Interviewer: The target is a Uma2 family endonuclease from Oscillospiraceae, and the binder is a small designed protein of 87 residues.
Target sequence: MAAPISGSCERIEGERVCLDVPTTSHQLVLAELIRQLTNFLEGKPCRAIPAPFEVCLFEKNTVVQPDITVICDKSKLNERGCKGAPEMVVEIISPGSLRHDRLVKFNLYQRAGVRELWLVDLASSSIEVFLLKDGLLLLHEVYTSKDTAKVNSLEGCYIEVNKVFM
Starting binder sequence: MIARLRRLLKRLSDEDKRKVAFAFRPFLFDYGDLPIDDILEIIQSWTDDELEDAFSEYAKENGSGDPDRVIENFIAFLERLLKRQKQ
Every structure and every binding result we discuss is computed by a model; none has been measured in a laboratory. What's the verdict on p.Ala23Met with p.Phe77Ile, in helices 2 and 5 of the binder?

Designer: Unfavourable, with weaker predicted binding, so the starting sequence remains the working design. Binder Phe77 lies against Leu139, Glu141 and Val142 of the target. Ile77 still reaches Leu139 but shifts to His140, leaving the other two. Met23 does gain packing on target Leu139 and Val142, which Ala23 only grazes. One plausible reason for the loss is that isoleucine lacks the broad aromatic face of phenylalanine, though the two substitutions aren't separated here.

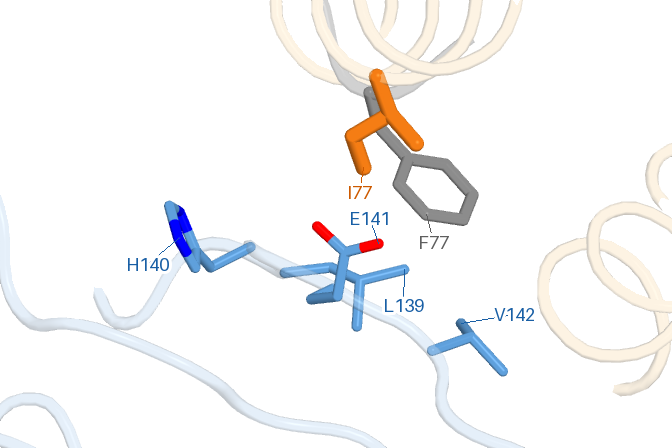
Close-up of p.Phe77Ile, with the old side chain in gray, the new one in orange and target residues Leu139, His140, Glu141 and Val142 in blue. In every panel, a dashed line is a polar contact in that particular model; the description keeps to bonds found in a majority of the models.

Interviewer: Is p.Phe29Asp, in a binder loop, together with p.Asn73Asp, in helix 5, tolerated without loss of affinity?

Designer: No, a large loss of affinity is predicted, and neither substitution is kept. The Asn73 side chain hydrogen-bonds to the backbone of target Leu139 and packs on Leu138. Asp73 keeps the packing but loses the hydrogen bond. At the other site, Phe29 makes only slight contact with target Arg99, whereas Asp29 forms a salt bridge with it. That new charge pair evidently doesn't rescue the variant. The lost hydrogen bond may be part of the cost, but Asp29 could contribute too.

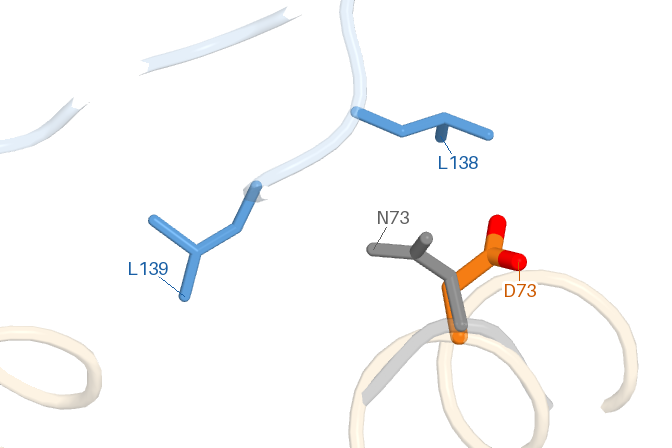
Close-up of p.Asn73Asp, with target residues Leu138 and Leu139.

Interviewer: Is p.Pro26Ser, in helix 2, combined with p.Trp46Phe, in a loop, a gain-of-affinity change?

Designer: Yes, affinity is predicted to improve, and both substitutions enter the working design. Pro26 offers target Arg99 a backbone hydrogen bond. Ser26 makes its backbone bond to Arg102 instead, and also hydrogen-bonds to target Glu128. Neighbouring Phe27 picks up a backbone bond to Arg99 and packs on Phe106. Residue 46 has no steady target contact before or after. The likelier source of the gain is therefore serine, whose small polar side chain suits an acidic partner, but Phe46 can't be excluded.

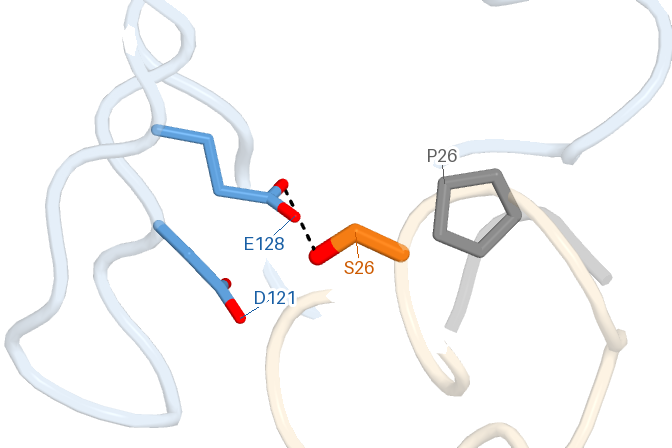
Close-up of p.Pro26Ser, with the old binder laid onto the new pose and target residues Asp121 and Glu128.

Interviewer: What's the verdict on p.Lys19Leu, in helix 2, with p.Phe29Asp?

Designer: Unfavourable, with much weaker binding predicted; the working design stays as it was. Lys19 packs on target Val142 and Thr144 and forms a salt bridge with Asp147. Leu19 has no charge to offer Asp147, and it makes only marginal contact with the other two. Asp29 again pairs with target Arg99, and again the variant does badly. Losing the lysine's charge is a reasonable explanation, though Asp29 is present in both of these poor variants and may share the blame.

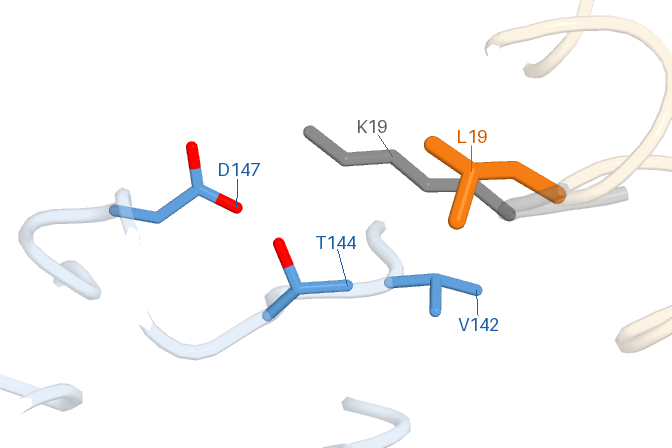
Close-up of p.Lys19Leu, with target residues Val142, Thr144 and Asp147.

Interviewer: Is p.Asp30Gln, in a loop, with p.Tyr58Met, in helix 4, tolerated without loss of affinity?

Designer: Yes, tolerated, with predicted affinity about unchanged, so there is no reason to carry either forward. Asp30 packs on target Arg99, and Gln30 has no steady contact. Tyr58 only skims Phe106, Phe130 and Leu137 of the target, and Met58 holds none of them. Meanwhile, binder Phe29 moves onto Arg99, which may offset the loss of Asp30. The simplest reading is that neither original side chain contributes much in this setting.

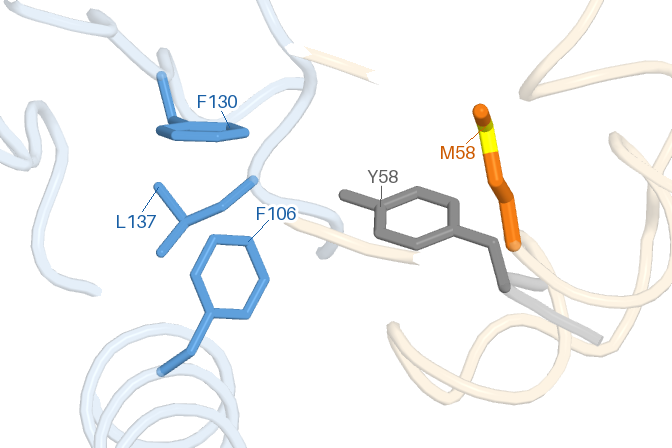
Close-up of p.Tyr58Met, with target residues Phe106, Phe130 and Leu137.

Interviewer: Is p.Glu15Asp, in helix 2, with p.Tyr58Gln a gain-of-affinity change?

Designer: No, predicted affinity is about the same, and the working design doesn't change. Glu15 sits near target Asp147, an unhelpful meeting of two negative charges. Asp15 instead forms a salt bridge with target Lys146. That looks better on paper, but Phe27 loses its packing on Phe106 and Leu119, and Asp30 lets go of Arg99. Those losses may cancel the gain. Gln58, like Met58 before it, has no steady contact, which again suggests that the tyrosine is dispensable.

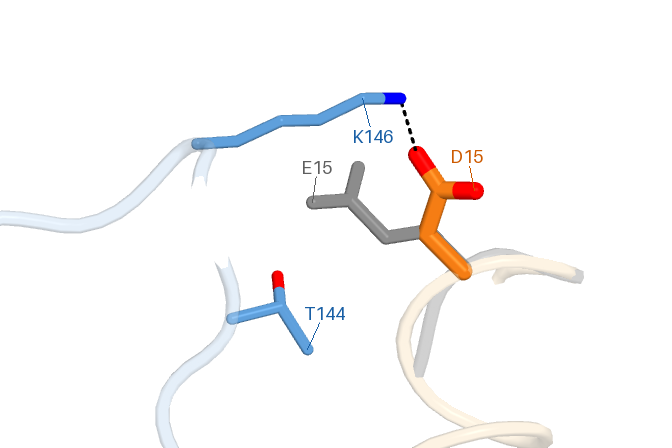
Close-up of p.Glu15Asp, with target residues Thr144 and Lys146.

Interviewer: What's the verdict on p.Phe22Ile, in helix 2, with p.Glu61Gln, in helix 4?

Designer: Favourable: binding is predicted to improve, and both substitutions join the working design. Phe22 packs on Ser124, Ser126, Val142 and Thr144 of the target. Ile22 keeps Ser126 and Val142 and adds Glu128. Glu61 has a salt bridge with target Arg99, packing on Leu103 and a backbone hydrogen bond to Asn107. Gln61 keeps the packing and a hydrogen bond to Arg99, but not the charge or the Asn107 bond. The listed contacts don't explain the gain, since they shrink overall, and the two substitutions aren't tested apart.

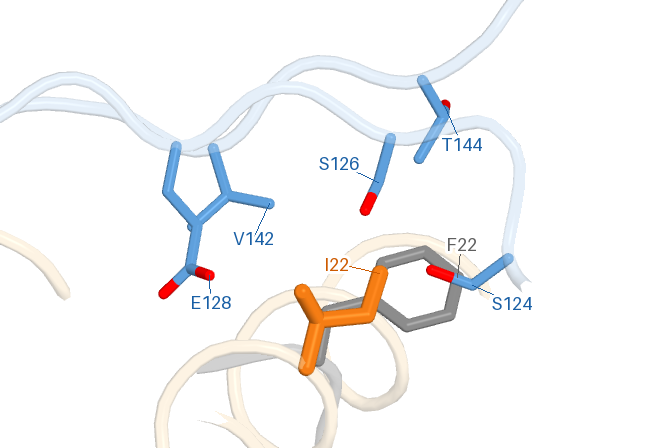
Close-up of p.Phe22Ile, with target residues Ser124, Ser126, Glu128, Val142 and Thr144.

Interviewer: Is p.Phe29Glu with p.Phe77Ile tolerated without loss of affinity?

Designer: Yes, tolerated, with predicted affinity about unchanged; neither is adopted. Phe29 has a backbone hydrogen bond to target Arg102, and Glu29 packs on Arg99 instead. Ile77 behaves as it did beside Met23, holding Leu139, moving to His140 and giving up Glu141 and Val142. A negative side chain near a positive arginine is sensible chemistry, so Glu29 may be compensating for a poorer residue 77. That remains a guess, because the pair is scored together.

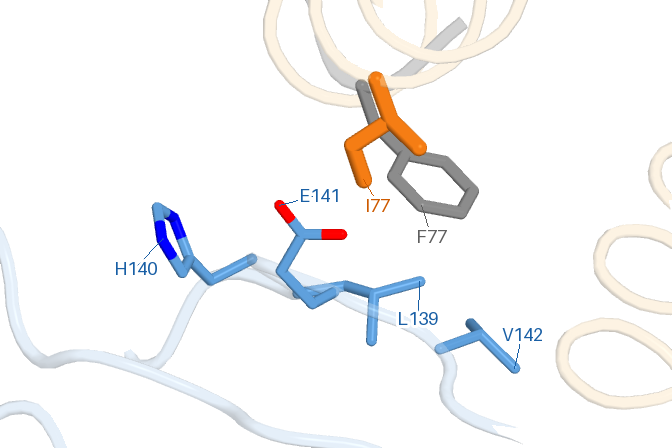
Close-up of p.Phe77Ile, with target residues Leu139, His140, Glu141 and Val142.

Interviewer: Is p.Asp30Glu with p.Phe77Lys a gain-of-affinity change?

Designer: No, it is predicted to reduce affinity greatly, and the working design is kept. Lys77 gains a salt bridge with target Glu141 and still packs on it and on Leu139, but contact with Val142 goes. Asp30, which packs on Leu98 and whose side chain hydrogen-bonds to the backbone of Arg99, becomes a Glu30 with no steady contact. A likely reason is that a charged, flexible lysine is a poor substitute for an aromatic ring beside leucine and valine, although the change at residue 30 may add to the damage.

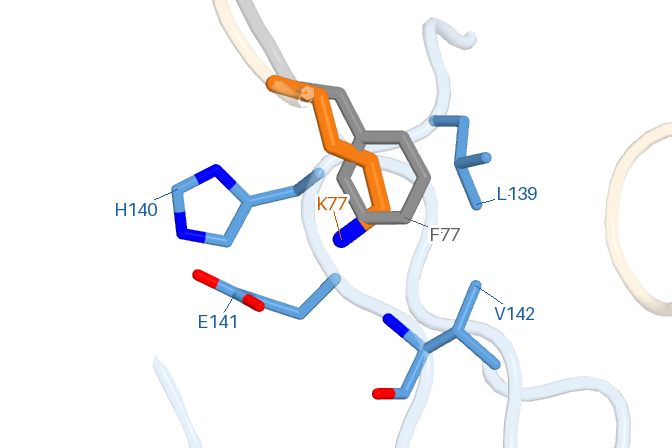
Close-up of p.Phe77Lys, with target residues Leu139, His140, Glu141 and Val142.

Interviewer: What's the verdict on p.Phe29Glu with p.Gly63Pro, both in loops?

Designer: Favourable: predicted binding improves, and both become part of the working design. Gly63 only brushes target Asn107 and Gln110. Pro63 packs on Leu103 and Phe106 and makes a backbone hydrogen bond to Asn107. Glu29 gives up the backbone bond to Arg102 and touches Arg99 lightly. There are small costs: Gln61 no longer packs on Leu103, and binder Arg80 comes near target Lys133, a like charge. The added nonpolar surface of proline is the most visible candidate for the gain, but Glu29 may help.

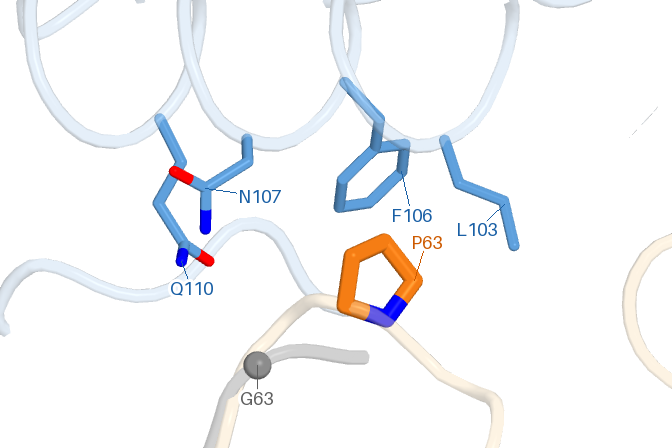
Close-up of p.Gly63Pro, with target residues Leu103, Phe106, Asn107 and Gln110.

Interviewer: Is p.Ile22Leu with p.Phe27Asp, both in helix 2, tolerated without loss of affinity?

Designer: No, a large loss of affinity is predicted, and the working design stands. Phe27 packs on Leu103, Phe106 and Phe130 of the target and has a backbone hydrogen bond to Arg99. Asp27 retains only faint contact with Arg99 and Phe130. Leu22 also loosens, merely grazing the Ser126, Glu128 and Val142 that Ile22 packs on. Putting a charged side chain in a greasy, aromatic pocket is the probable main fault, with the looser Leu22 a possible second.

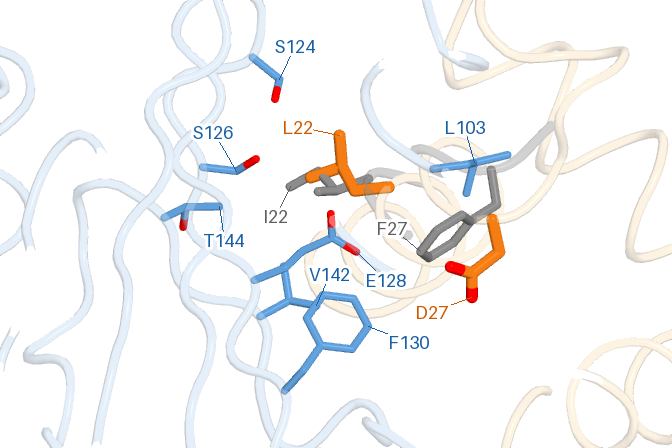
Close-up of p.Phe27Asp and p.Ile22Leu, with target residues Leu103, Ser124, Ser126, Glu128, Phe130, Val142 and Thr144.

Interviewer: Is p.Ser26Leu with p.Arg80Ser, in helix 5, a gain-of-affinity change?

Designer: No, it is predicted to reduce affinity, so Ser26 and Arg80 stay. Ser26 hydrogen-bonds to target Glu128. Leu26 can't do so through its side chain; it packs on Phe130 and makes a backbone bond to Arg99, while Phe27 loses its packing on Leu103 and Phe130. Arg80 sits near Lys133 but also hydrogen-bonds to the backbone of His140, and Ser80 reaches nothing steadily. Lost polar contacts at both sites fit the result, but their shares are unknown.

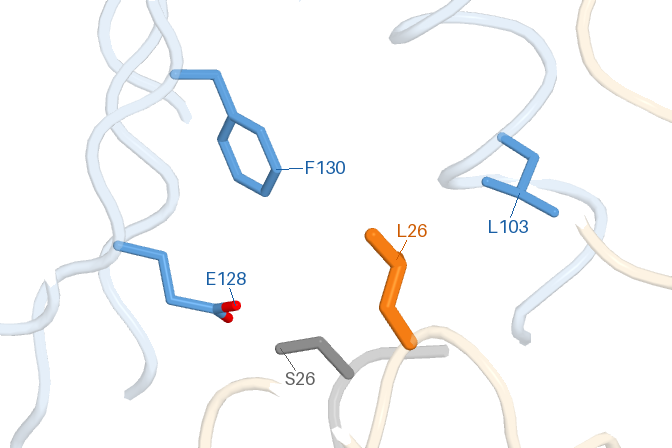
Close-up of p.Ser26Leu, with target residues Leu103, Glu128 and Phe130.

Interviewer: What's the verdict on p.Ile36Val, in helix 3, with p.Tyr58Ile?

Designer: Unfavourable, with weaker binding predicted, and neither is retained. Ile36 packs on target Ser124; Val36, one carbon smaller, scarcely reaches it. Tyr58 has only a faint touch on Leu139, and Ile58 has no steady contact. Elsewhere, Lys19 loses its hydrogen bond to the backbone of Val142, and Phe27 loses packing on Leu103. The shorter side chain at 36 may matter, but Ile58 can't be cleared: Met and Gln are tolerated there only in other pairings.

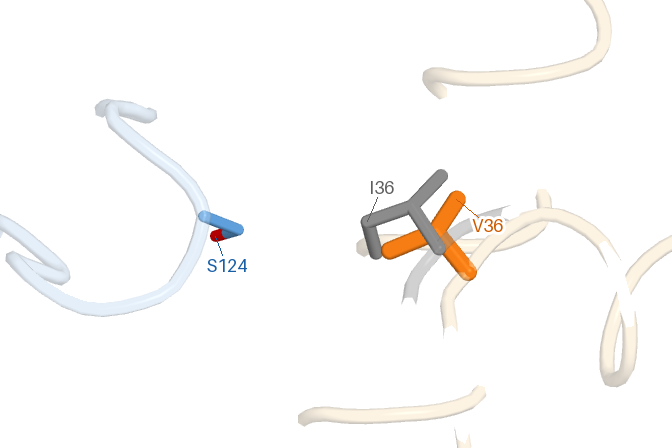
Close-up of p.Ile36Val, with target residue Ser124.

Interviewer: Is p.Arg25Leu, in helix 2, with p.Gln61Phe tolerated without loss of affinity?

Designer: No, affinity is predicted to fall sharply, and the working design is unchanged. Arg25 forms a salt bridge with target Asp121, and Leu25 has no steady contact at all. Phe61 packs on Leu103 and gains a backbone hydrogen bond to Asn107, but loses the bond from Gln61 to Arg99. The likeliest reason is that aspartate is left without its positive partner, and the extra packing at 61 doesn't make up for it.

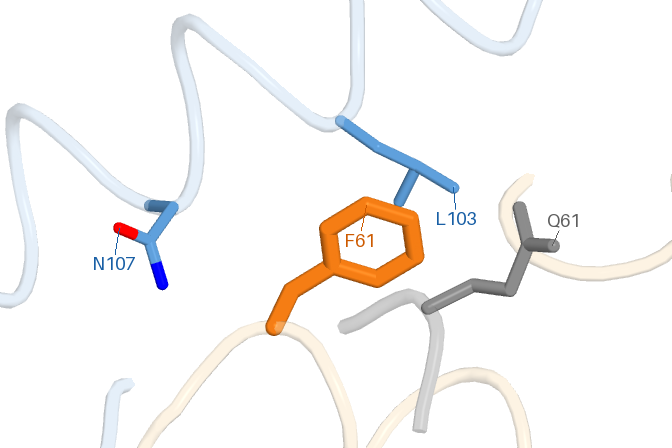
Close-up of p.Gln61Phe, with the old binder laid onto the new pose and target residues Leu103 and Asn107.

Interviewer: Is p.Ser64Tyr with p.Asp66Ile, both in the loop before helix 5, a gain-of-affinity change?

Designer: No, it is predicted to reduce affinity, and neither is taken up. Ser64 has a backbone hydrogen bond to target Gln110; Tyr64 swaps it for packing on Leu136. Asp66 touches Leu136 weakly, and Ile66 has no steady contact. Farther away, Lys19 loses its bond to the Val142 backbone, Ser26 its bond to Glu128, and Phe27 its packing on Leu103. The bulk of tyrosine may disturb the fit, but that is only an inference.

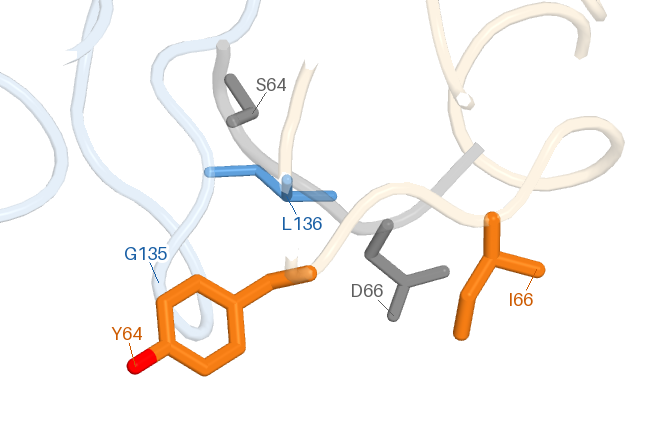
Close-up of p.Ser64Tyr and p.Asp66Ile, with the old binder laid onto the new pose and target residues Gly135 and Leu136.

Interviewer: Which sequence is the overall best?

Designer: The working design that includes Glu29 and Pro63. It differs from the start by p.Phe22Ile, p.Pro26Ser, p.Phe29Glu, p.Trp46Phe, p.Glu61Gln and p.Gly63Pro, and is predicted to bind far better.
Best design: MIARLRRLLKRLSDEDKRKVAIAFRSFLEDYGDLPIDDILEIIQSFTDDELEDAFSEYAKQNPSGDPDRVIENFIAFLERLLKRQKQ

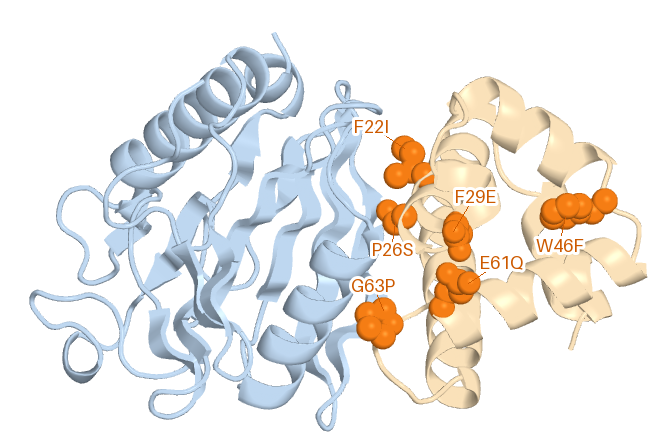
The whole final complex, with the target in pale blue, the binder in pale orange and the side chains that differ from the start as orange spheres.

Interviewer: What does this target want from a binder?

Designer: The predictions favor a greasy core ringed by matched charges. In helix 2, Phe27 fills the pocket of Leu103, Phe106 and Phe130, and an acidic residue there goes with a large loss. Position 22 favors a nonpolar side chain, with Ile ahead of Phe and Leu in the pairs tried. In helix 5, Phe77 suits Leu139 and Val142: Lys appears in a far weaker variant, while Ile appears once in a weaker one and once in a neutral one.

Around that core, positive side chains should meet the target's acids: Lys19 at Asp147 and Arg25 at Asp121. Replacing either with leucine accompanies a large loss. Small, polar Ser26 suits Glu128, and Asn73 suits the backbone of Leu139. Gln61 can hydrogen-bond to Arg99, and Pro63 adds packing on Leu103 and Phe106.

What should a designer avoid? Trading those polar or charged contacts for plain grease, or putting charge into the greasy core. A new salt bridge is no guarantee either: Asp29 makes one with Arg99 in two much weaker variants, while Glu29, with lighter contact, sits in the best design. Position 58 looks permissive for Met and Gln, but less certainly for Ile. Since every variant pairs two substitutions, these are leanings to test one at a time, not settled rules.